# Redesigning a minibinder against a PIN domain-containing protein

The target was a PIN domain-containing protein from Oscillospiraceae.

Target sequence: MNSFDSFLNPERKPNIRFKLSPYPDEFEMRLLSAEEDREILRRMQGDKKLDGADALIAYAAEALVVPDLHNADFQDKLSKKAGRPVLSPADALVAMTTSAELSAILGAYTEFSGVDVTFTEGVEEIKN

Starting minibinder: DDDDDDDFSLRLVVRLFARKFKRLGVPGETAKKVVKALEKSARKVSSNPRGSIVILIILFKFLVRHPRLFRAYVSFVVDDDD

Predicted starting complex, target first:
């Protein structure tokens, strides 16, 4: 007998917060839904521009709650500071950070976003 | 093109990723193309050799955890005639 409650109300990770030394405020990340994941992928495939780092940057930028990289005023300020157009959350993330800061943020997202999978039958996990 | 084979740390990472691709059913020639593309991509984040290897590892972990994106990326790399 299944109650369905465990599938309707899973115990997901809460948003994480982390601090990077150059920034006085903490970063905050949320998990992305499967629908949001598919939308990011669909957008990248539509642009015919599928690069591994660009993909990870797009996912991490979407996951950030703080700072809000969708904020138009923030994007405009970053564009002025960087001397180039900032037209997306991904552009904003790149424009805002040094290489080391970006690497740390991408690492944080990759570690945060994962789930553990355990197979009870010992089946190989290789798929089509 | 074997230019990266002289960097011991990079060659070890490439071999480790190739083995993981083989376990996932990706042919060896395809896996080599994908790893080289990921290496090139990682340099966009960090231009120094140590930093780019760290990002390459992060990218591999990311792709393994995103199977739909992973398959799309493999297909893109294979279809690219350049």

All structures and changes in binding described here were predicted by computation, and none was measured.

## Round 1: R65A/L69R/Y73R

The binder's Arg65 hydrogen-bonded to the backbone of target Thr110, while its Leu69 and Tyr73, on helix 4, covered a patch around target Leu41 and Leu50. The R65A/L69R/Y73R variant was predicted to be a far weaker binder than the starting design, which remained the running best. No reliable pose emerged. Two arginines on a nonpolar patch were probably costly, as may have been the loss of Arg65.

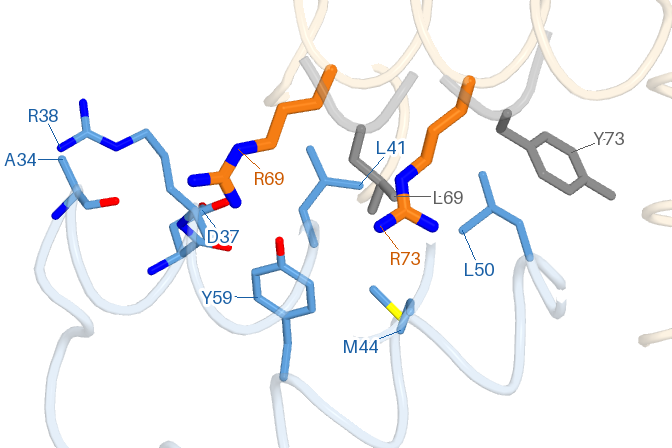
L69R/Y73R laid onto the starting pose, with old side chains gray, new ones orange, and target residues, including Leu41, Met44 and Leu50, blue. In every panel, a dashed line is a polar contact in that particular model; some don't hold up in repeat predictions, and the text doesn't count them.

## Round 2: F62W/L69M/F76L

Phe62, on binder helix 3, sat against target Ala55, Leu56, Tyr59 and Tyr109, and the binder's Leu69 and Phe76 shared target Leu50. Computed against the running best, F62W/L69M/F76L was negative for binding and was dropped. Met69 and Leu76 kept the old contacts, but Trp62 lost target Tyr109, so the larger ring may have fitted that hollow less well.

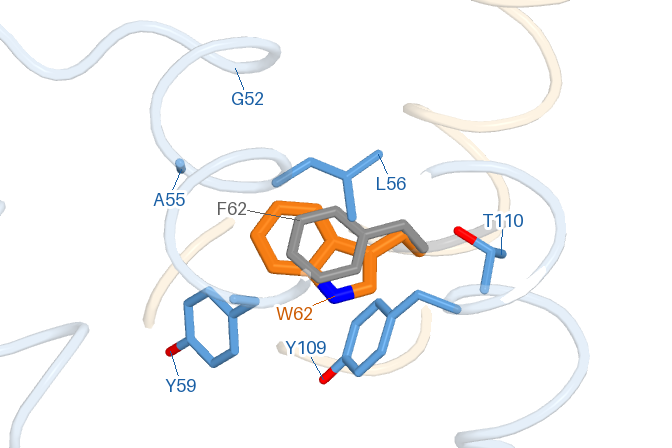
F62W among target Ala55, Leu56, Tyr59 and Tyr109.

## Round 3: V45L/L69I

Val45, on binder helix 2, rested on target Leu102 and Leu106, and binder Leu69 on target Leu41, Leu50 and Ala55. Against the running best, V45L/L69I lost on predicted affinity. Leu45 traded target Leu106 for Ala53 and Ile57, Ile69 traded target Leu50 and Ala55 for Tyr59, and helix 3 shed some packing. Both mutations preserved hydrophobicity, which points to shape as the difficulty.

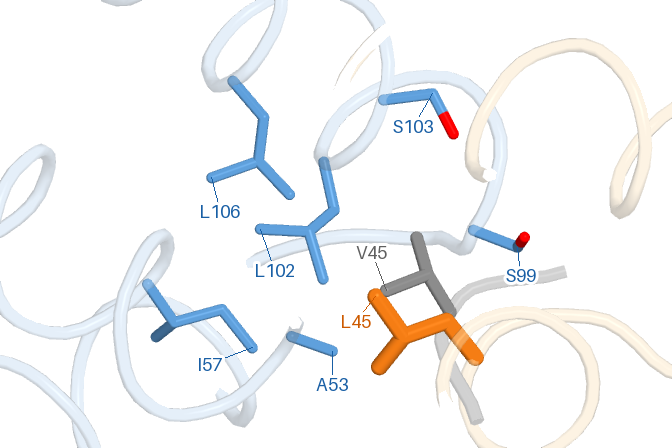
V45L beside target Ala53, Ile57, Leu102 and Leu106.

## Round 4: S46R/L63F/D80N

Ser46, in a binder loop, only grazed target Ser99, and the binder's Leu63 and Asp80 had no persistent contact. With S46R/L63F/D80N built in, the target was expected to find the binder a tighter partner, and this became the running best. Arg46 lay along target Ser99, Ala100 and Ser103, Phe63 covered target Gly52, and Asn80 stayed free. The two larger side chains plausibly helped by burying more surface, since glycine leaves room for a ring to approach the backbone.

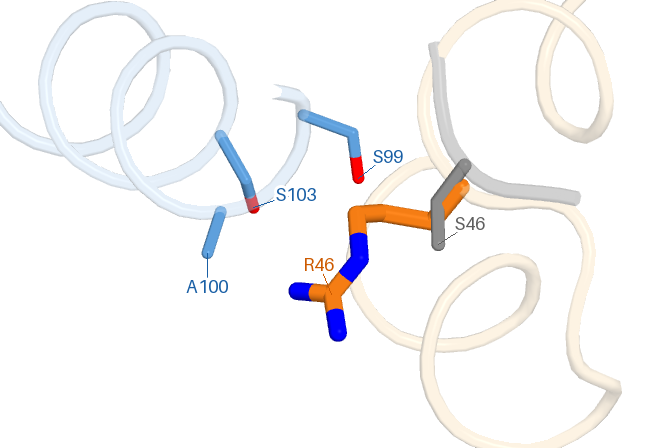
S46R with target Ser99, Ala100 and Ser103.

## Round 5: L38I/L59F

Binder Leu38, on helix 2, brushed target Gly52, and binder Leu59, on helix 3, pressed against target Gly52 and Leu56. Relative to the running best, L38I/L59F greatly weakened the modelled association. The complex could not be placed with confidence. Phenylalanine may have crowded a close-fitting spot, or the beta-branched isoleucine may have disturbed helix 2.

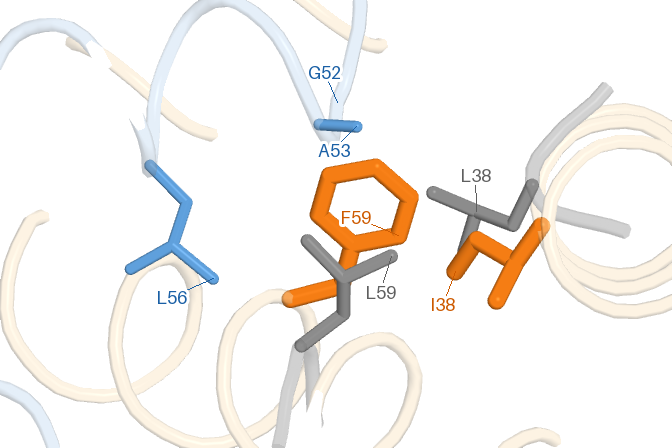
L38I/L59F laid onto the earlier pose, near target Gly52, Ala53 and Leu56.

## Round 6: L16T/V54Y/L59V/L69Y

In the binder, Leu16 lay off the interface, Val54 skimmed target Ser103, Leu59 met target Gly52 and Leu56, and Leu69 met target Leu41, Ala55 and Tyr59. The L16T/V54Y/L59V/L69Y variant was a much weaker predicted binder than the running best. Tyr54 reached target Ser103 and Tyr69 hydrogen-bonded to the backbone of target Asp51, but Val59 lost target Leu56 and binder Phe63 left target Gly52. The lost packing may have outweighed those gains.

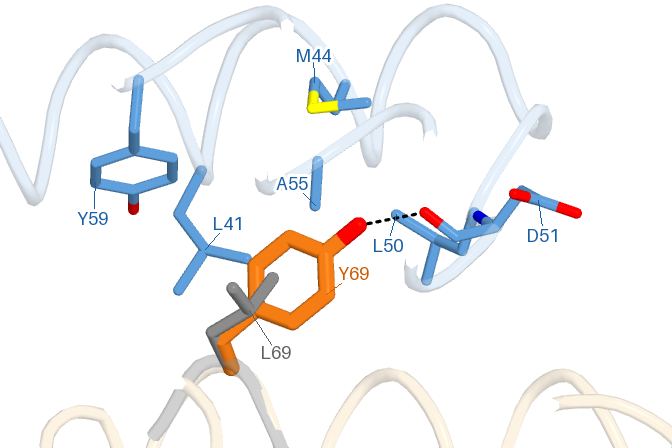
L69Y among target Leu41, Leu50, Asp51 and Ala55.

## Round 7: A31G/E39L/H66K/F76N

The binder's loop residue His66 hydrogen-bonded to target Asp37, its Phe76 lay on the target loop from Lys48 to Leu50, and its Ala31 and Glu39 made no lasting contact. The computed outcome for A31G/E39L/H66K/F76N was positive for binding, and all four mutations joined the running best.

Lys66 formed a salt bridge with target Asp37. Asn76 hydrogen-bonded to the backbone of target Lys48 and Leu50, and binder Asn80 now bonded to the backbone of that same lysine. A full charge suits a carboxylate and an amide suits exposed loop backbone, so either could explain the gain.

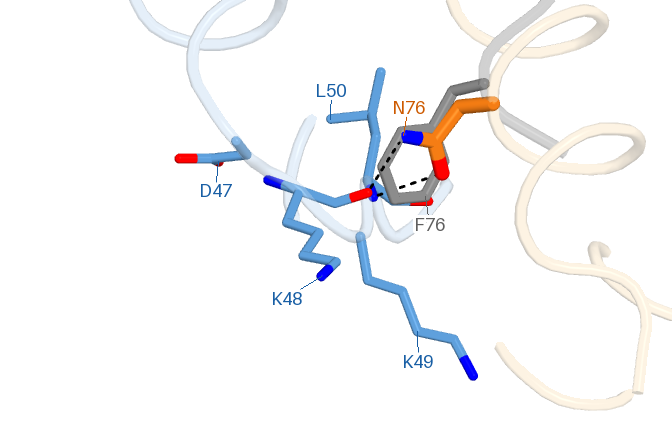
F76N beside the target loop from Asp47 to Leu50.

## Round 8: F62R/L69M

Binder Phe62 still filled the hollow lined by target Ala55, Leu56, Tyr59 and Tyr109, and binder Leu69 touched target Leu41 and Tyr59. Against the running best, F62R/L69M lost heavily on predicted affinity. There was no trustworthy pose to inspect. Burying a charge in that hydrophobic hollow seemed the likelier cause, although the methionine may have contributed.

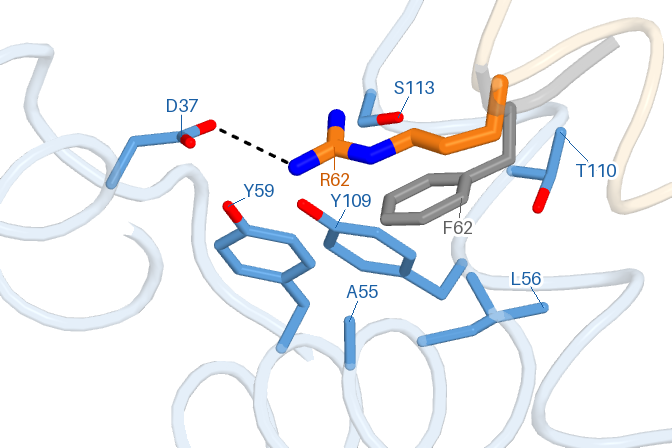
F62R with target Ala55, Leu56, Tyr59 and Tyr109.

## Round 9: L38E/L69Y

The binder's Leu38 hardly reached target Gly52, whereas its Leu69 leaned on target Leu41 and Tyr59. Once L38E/L69Y was introduced, the target was predicted to find a far looser partner than the running best. Glu38 made no stable contact. Tyr69 again bonded to the backbone of target Asp51, and binder Phe63 again left target Gly52, suggesting that the tyrosine displaced its neighbours. Binder Asn76 also lost its bond to target Lys48.

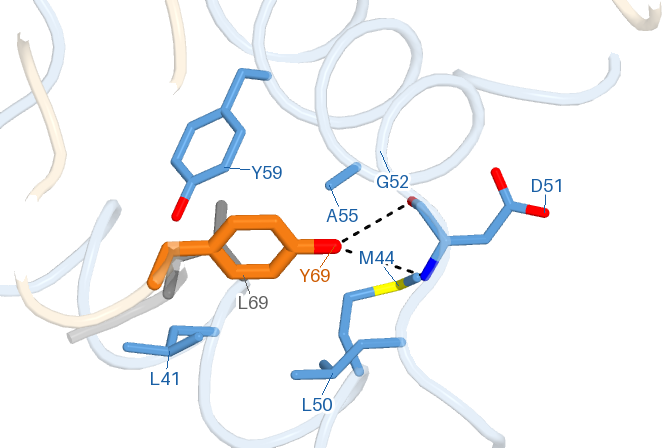
L69Y near target Leu41, Leu50, Asp51 and Gly52.

## Round 10: K44H/N76L

Lys44, on binder helix 2, formed a salt bridge with target Asp51, and binder Asn76 held the backbone of target Lys48 and Leu50. Relative to the running best, K44H/N76L weakened the predicted association. His44 scarcely reached the aspartate, and Leu76 lay on the loop without hydrogen bonds. Losing either polar anchor could account for the decline.

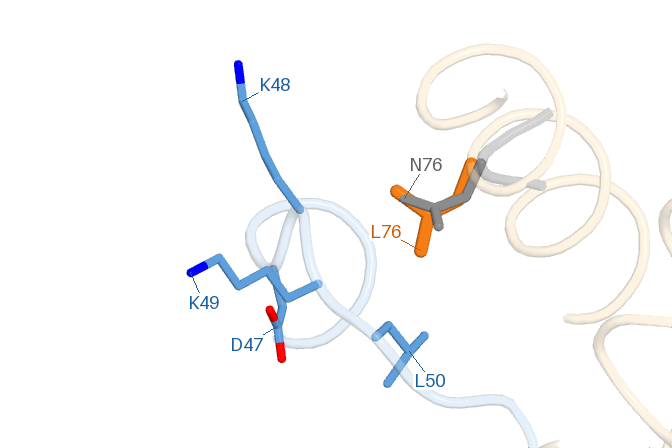
N76L against target Lys48, Lys49 and Leu50.

## Round 11: I58S/K66F/N76V

On the binder, Ile58 of helix 3 covered target Gly107 and Thr110, Lys66 paired with target Asp37, and Asn76 bonded to the target loop. The I58S/K66F/N76V variant was modelled as a weaker binder than the running best. Ser58 and Val76 kept only glancing contacts, and Phe66 touched target Asp37 and Tyr59 with no charge to offer. Each mutation removed an interaction, so the cost may have been shared.

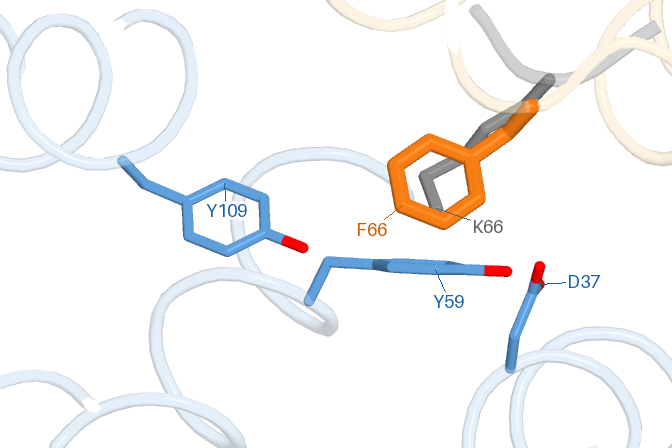
K66F with target Asp37, Tyr59 and Tyr109.

## Round 12: I55M/F63W

Along binder helix 3, Ile55 touched target Ser103 and Phe63 touched target Gly52. Computed against the running best, I55M/F63W came out negative for binding. Yet Met55 added target Leu106, and Trp63 added target Ala55 and a hydrogen bond to the Gly52 backbone. Binder Ser41 switched its bond from the backbone of target Ala53 to that of Gly52, and some packing was lost elsewhere, but the contacts did not clearly explain the result.

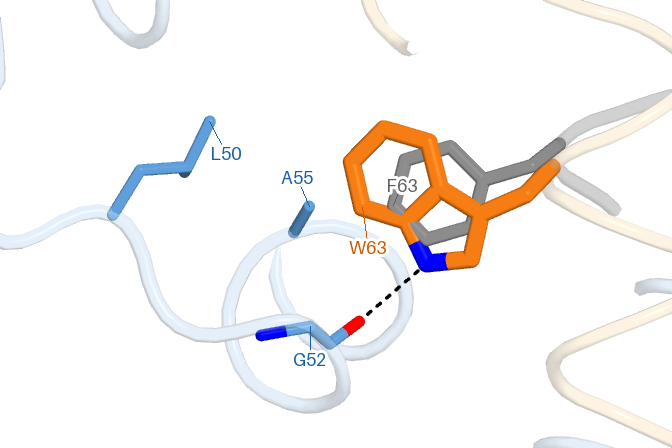
F63W beside target Leu50, Gly52 and Ala55.

## Round 13: L59F/L69I

Binder Leu59 sat on target Leu56, and binder Leu69 on target Leu41 and Tyr59. Against the running best, L59F/L69I lost by a wide margin on computed affinity. Phe59 spread onto target Gly52 and Ala53 while binder Phe63 came off that glycine, and Ile69 kept only target Leu41. Together with round 5, this suggested that position 59 had little room for a ring, though L59F was not isolated in either.

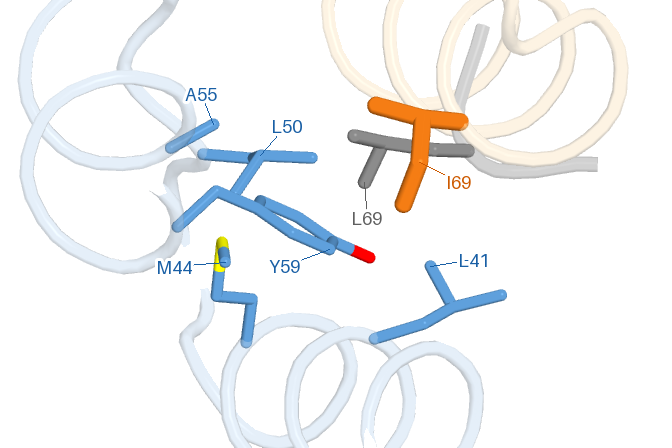
L69I among target Leu41, Leu50, Ala55 and Tyr59.

## Round 14: L38Q/K61R/L69M

In the binder, Leu38 grazed target Gly52, Lys61 of helix 3 paired with target Glu111, and Leu69 met target Leu41 and Tyr59. Engineering in L38Q/K61R/L69M was expected to give the target a much looser partner than the running best. Arg61 kept the salt bridge and Met69 added target Leu50 and Ala55, so the contacts offered little explanation. Possibly Leu38 supported the binder's own fold, since all three variants replacing it fared very poorly.

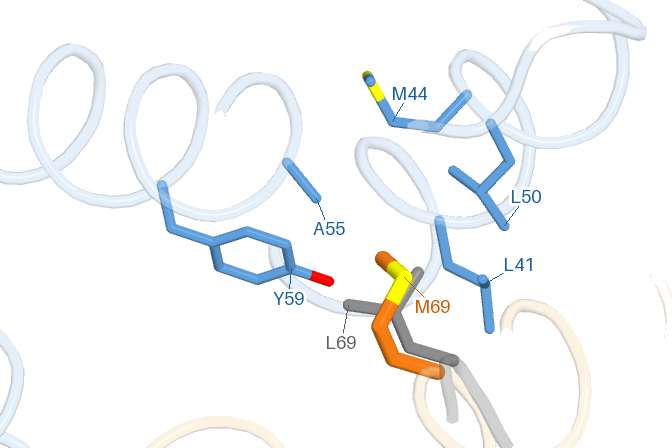
L69M with target Leu41, Leu50, Ala55 and Tyr59.

## Round 15: K44R/I57V

Binder Lys44 paired with target Asp51, while binder Ile57 had no regular partner on the target. Relative to the running best, K44R/I57V left the predicted association about the same and was not carried forward. Arg44 bridged both target Asp51 and Asp54, and Val57 stayed out of contact. An extra salt bridge may be worth little in water, or it may have been offset by binder Arg68 approaching the like-charged target Arg38.

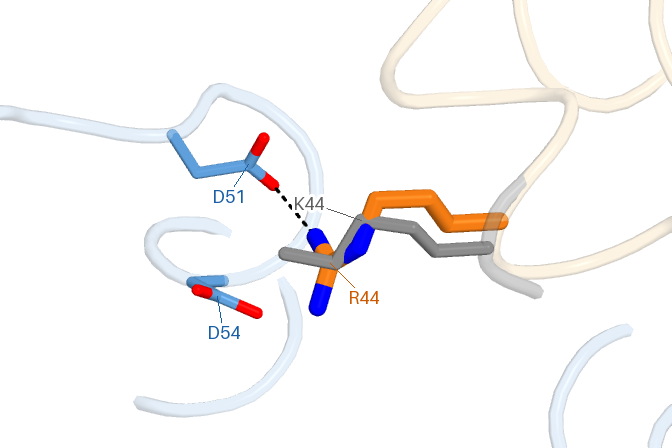
K44R with target Asp51 and Asp54.

## Round 16: F70L/A72L

On binder helix 4, Phe70 made no sustained contact and Ala72 just reached target Gln45. The F70L/A72L variant was predicted to be a stronger binder than the running best, and replaced it. Leu72 nestled among target Leu41, Met44, Gln45 and Leu50, while Leu70 stayed off the target. Filling this largely nonpolar patch was the probable benefit, although an effect of F70L on the fold could not be excluded.

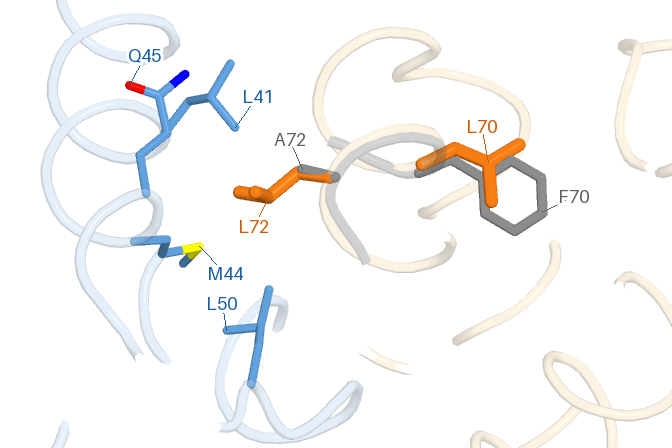
F70L/A72L with target Leu41, Met44, Gln45 and Leu50.

## Round 17: K20H/V45T

Binder Lys20 lay off the interface, and binder Val45 touched target Leu102 and bonded through its backbone to target Ser99. Computed against the running best, K20H/V45T was essentially flat for binding and was not kept. His20 remained free and Thr45 made only faint contacts, but binder Arg46 gained a hydrogen bond to target Ser99. That bond, and threonine's similarity to valine in shape, may have cushioned the change.

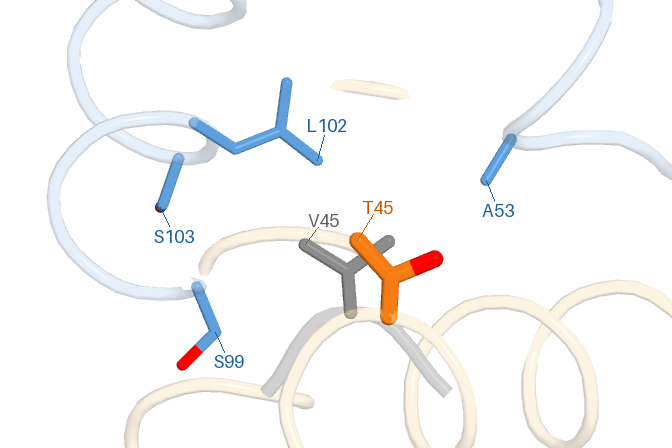
V45T near target Ala53, Ser99 and Leu102.

## Round 18: R23K/R46Q/K66Y/Y73F

On the binder, Arg23 brushed target Glu125, Arg46 lay on target Ser99, Ala100 and Ser103, Lys66 paired with target Asp37, and Tyr73 covered target Leu50 and Gly52. Against the running best, R23K/R46Q/K66Y/Y73F lost on predicted affinity. Phe73 preserved the packing, but Lys23 had no steady contact and Gln46 only marginal ones. Tyr66 exchanged the salt bridge for a hydrogen bond to target Tyr109. Positions 46 and 66 seemed the likeliest sources of the loss.

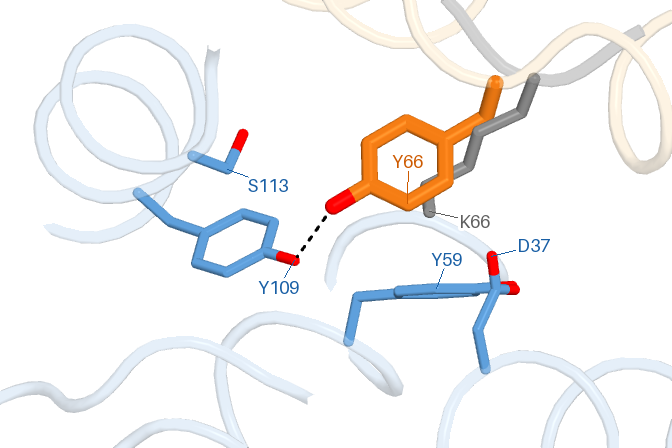
K66Y among target Asp37, Tyr59 and Tyr109.

## What this target wants from a binder

The best design came from round 16 and carried A31G/E39L/S46R/L63F/H66K/F70L/A72L/F76N/D80N. It was predicted to bind far better than the start, with a confidently modelled interface.

Final sequence: DDDDDDDFSLRLVVRLFARKFKRLGVPGETGKKVVKALLKSARKVRSNPRGSIVILIILFKFFVRKPRLLRLYVSNVVDNDD

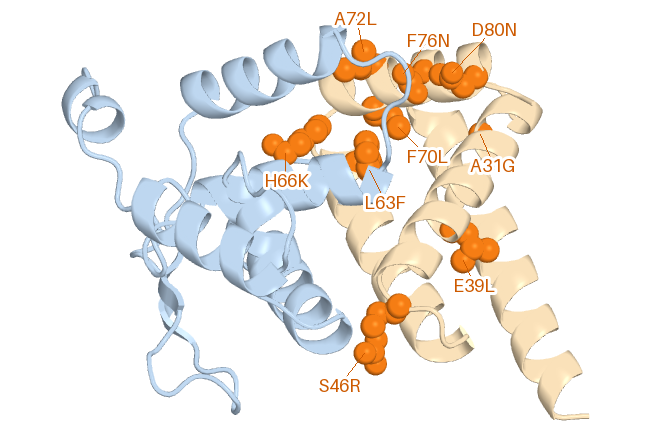
The final complex, with the target pale blue, the binder pale orange and the side chains that differ from the start as orange spheres.

The predictions favor a closely fitted hydrophobic centre on binder helices 3 and 4. That means phenylalanine at 62 against target Leu56, Tyr59 and Tyr109, leucine at 59 on target Leu56, isoleucine at 58 over target Gly107, and rings at 63 and 73 over target Gly52. Leucines at 69 and 72 cover target Leu41, the latter also reaching Met44 and Leu50.

Around that centre, they favor positive side chains at binder positions 44, 61 and 66, facing target Asp51, Glu111 and Asp37 respectively. They also favor arginine at 46 along the target helix bearing Ser99 and Ser103, and asparagine at 76 to bond with the backbone of target Lys48 and Leu50.

They argue against charges in the centre, larger rings at binder positions 62 and 63, nonpolar replacements at 66 and 76, and changes to the binder's Leu38, Leu59 or Leu69. Because mutations always came in groups, each of these preferences is an inference. Overall, predicted gains came with extending side chains that had scarcely reached the target and with matching its polar groups, while the established hydrophobic centre was left in place.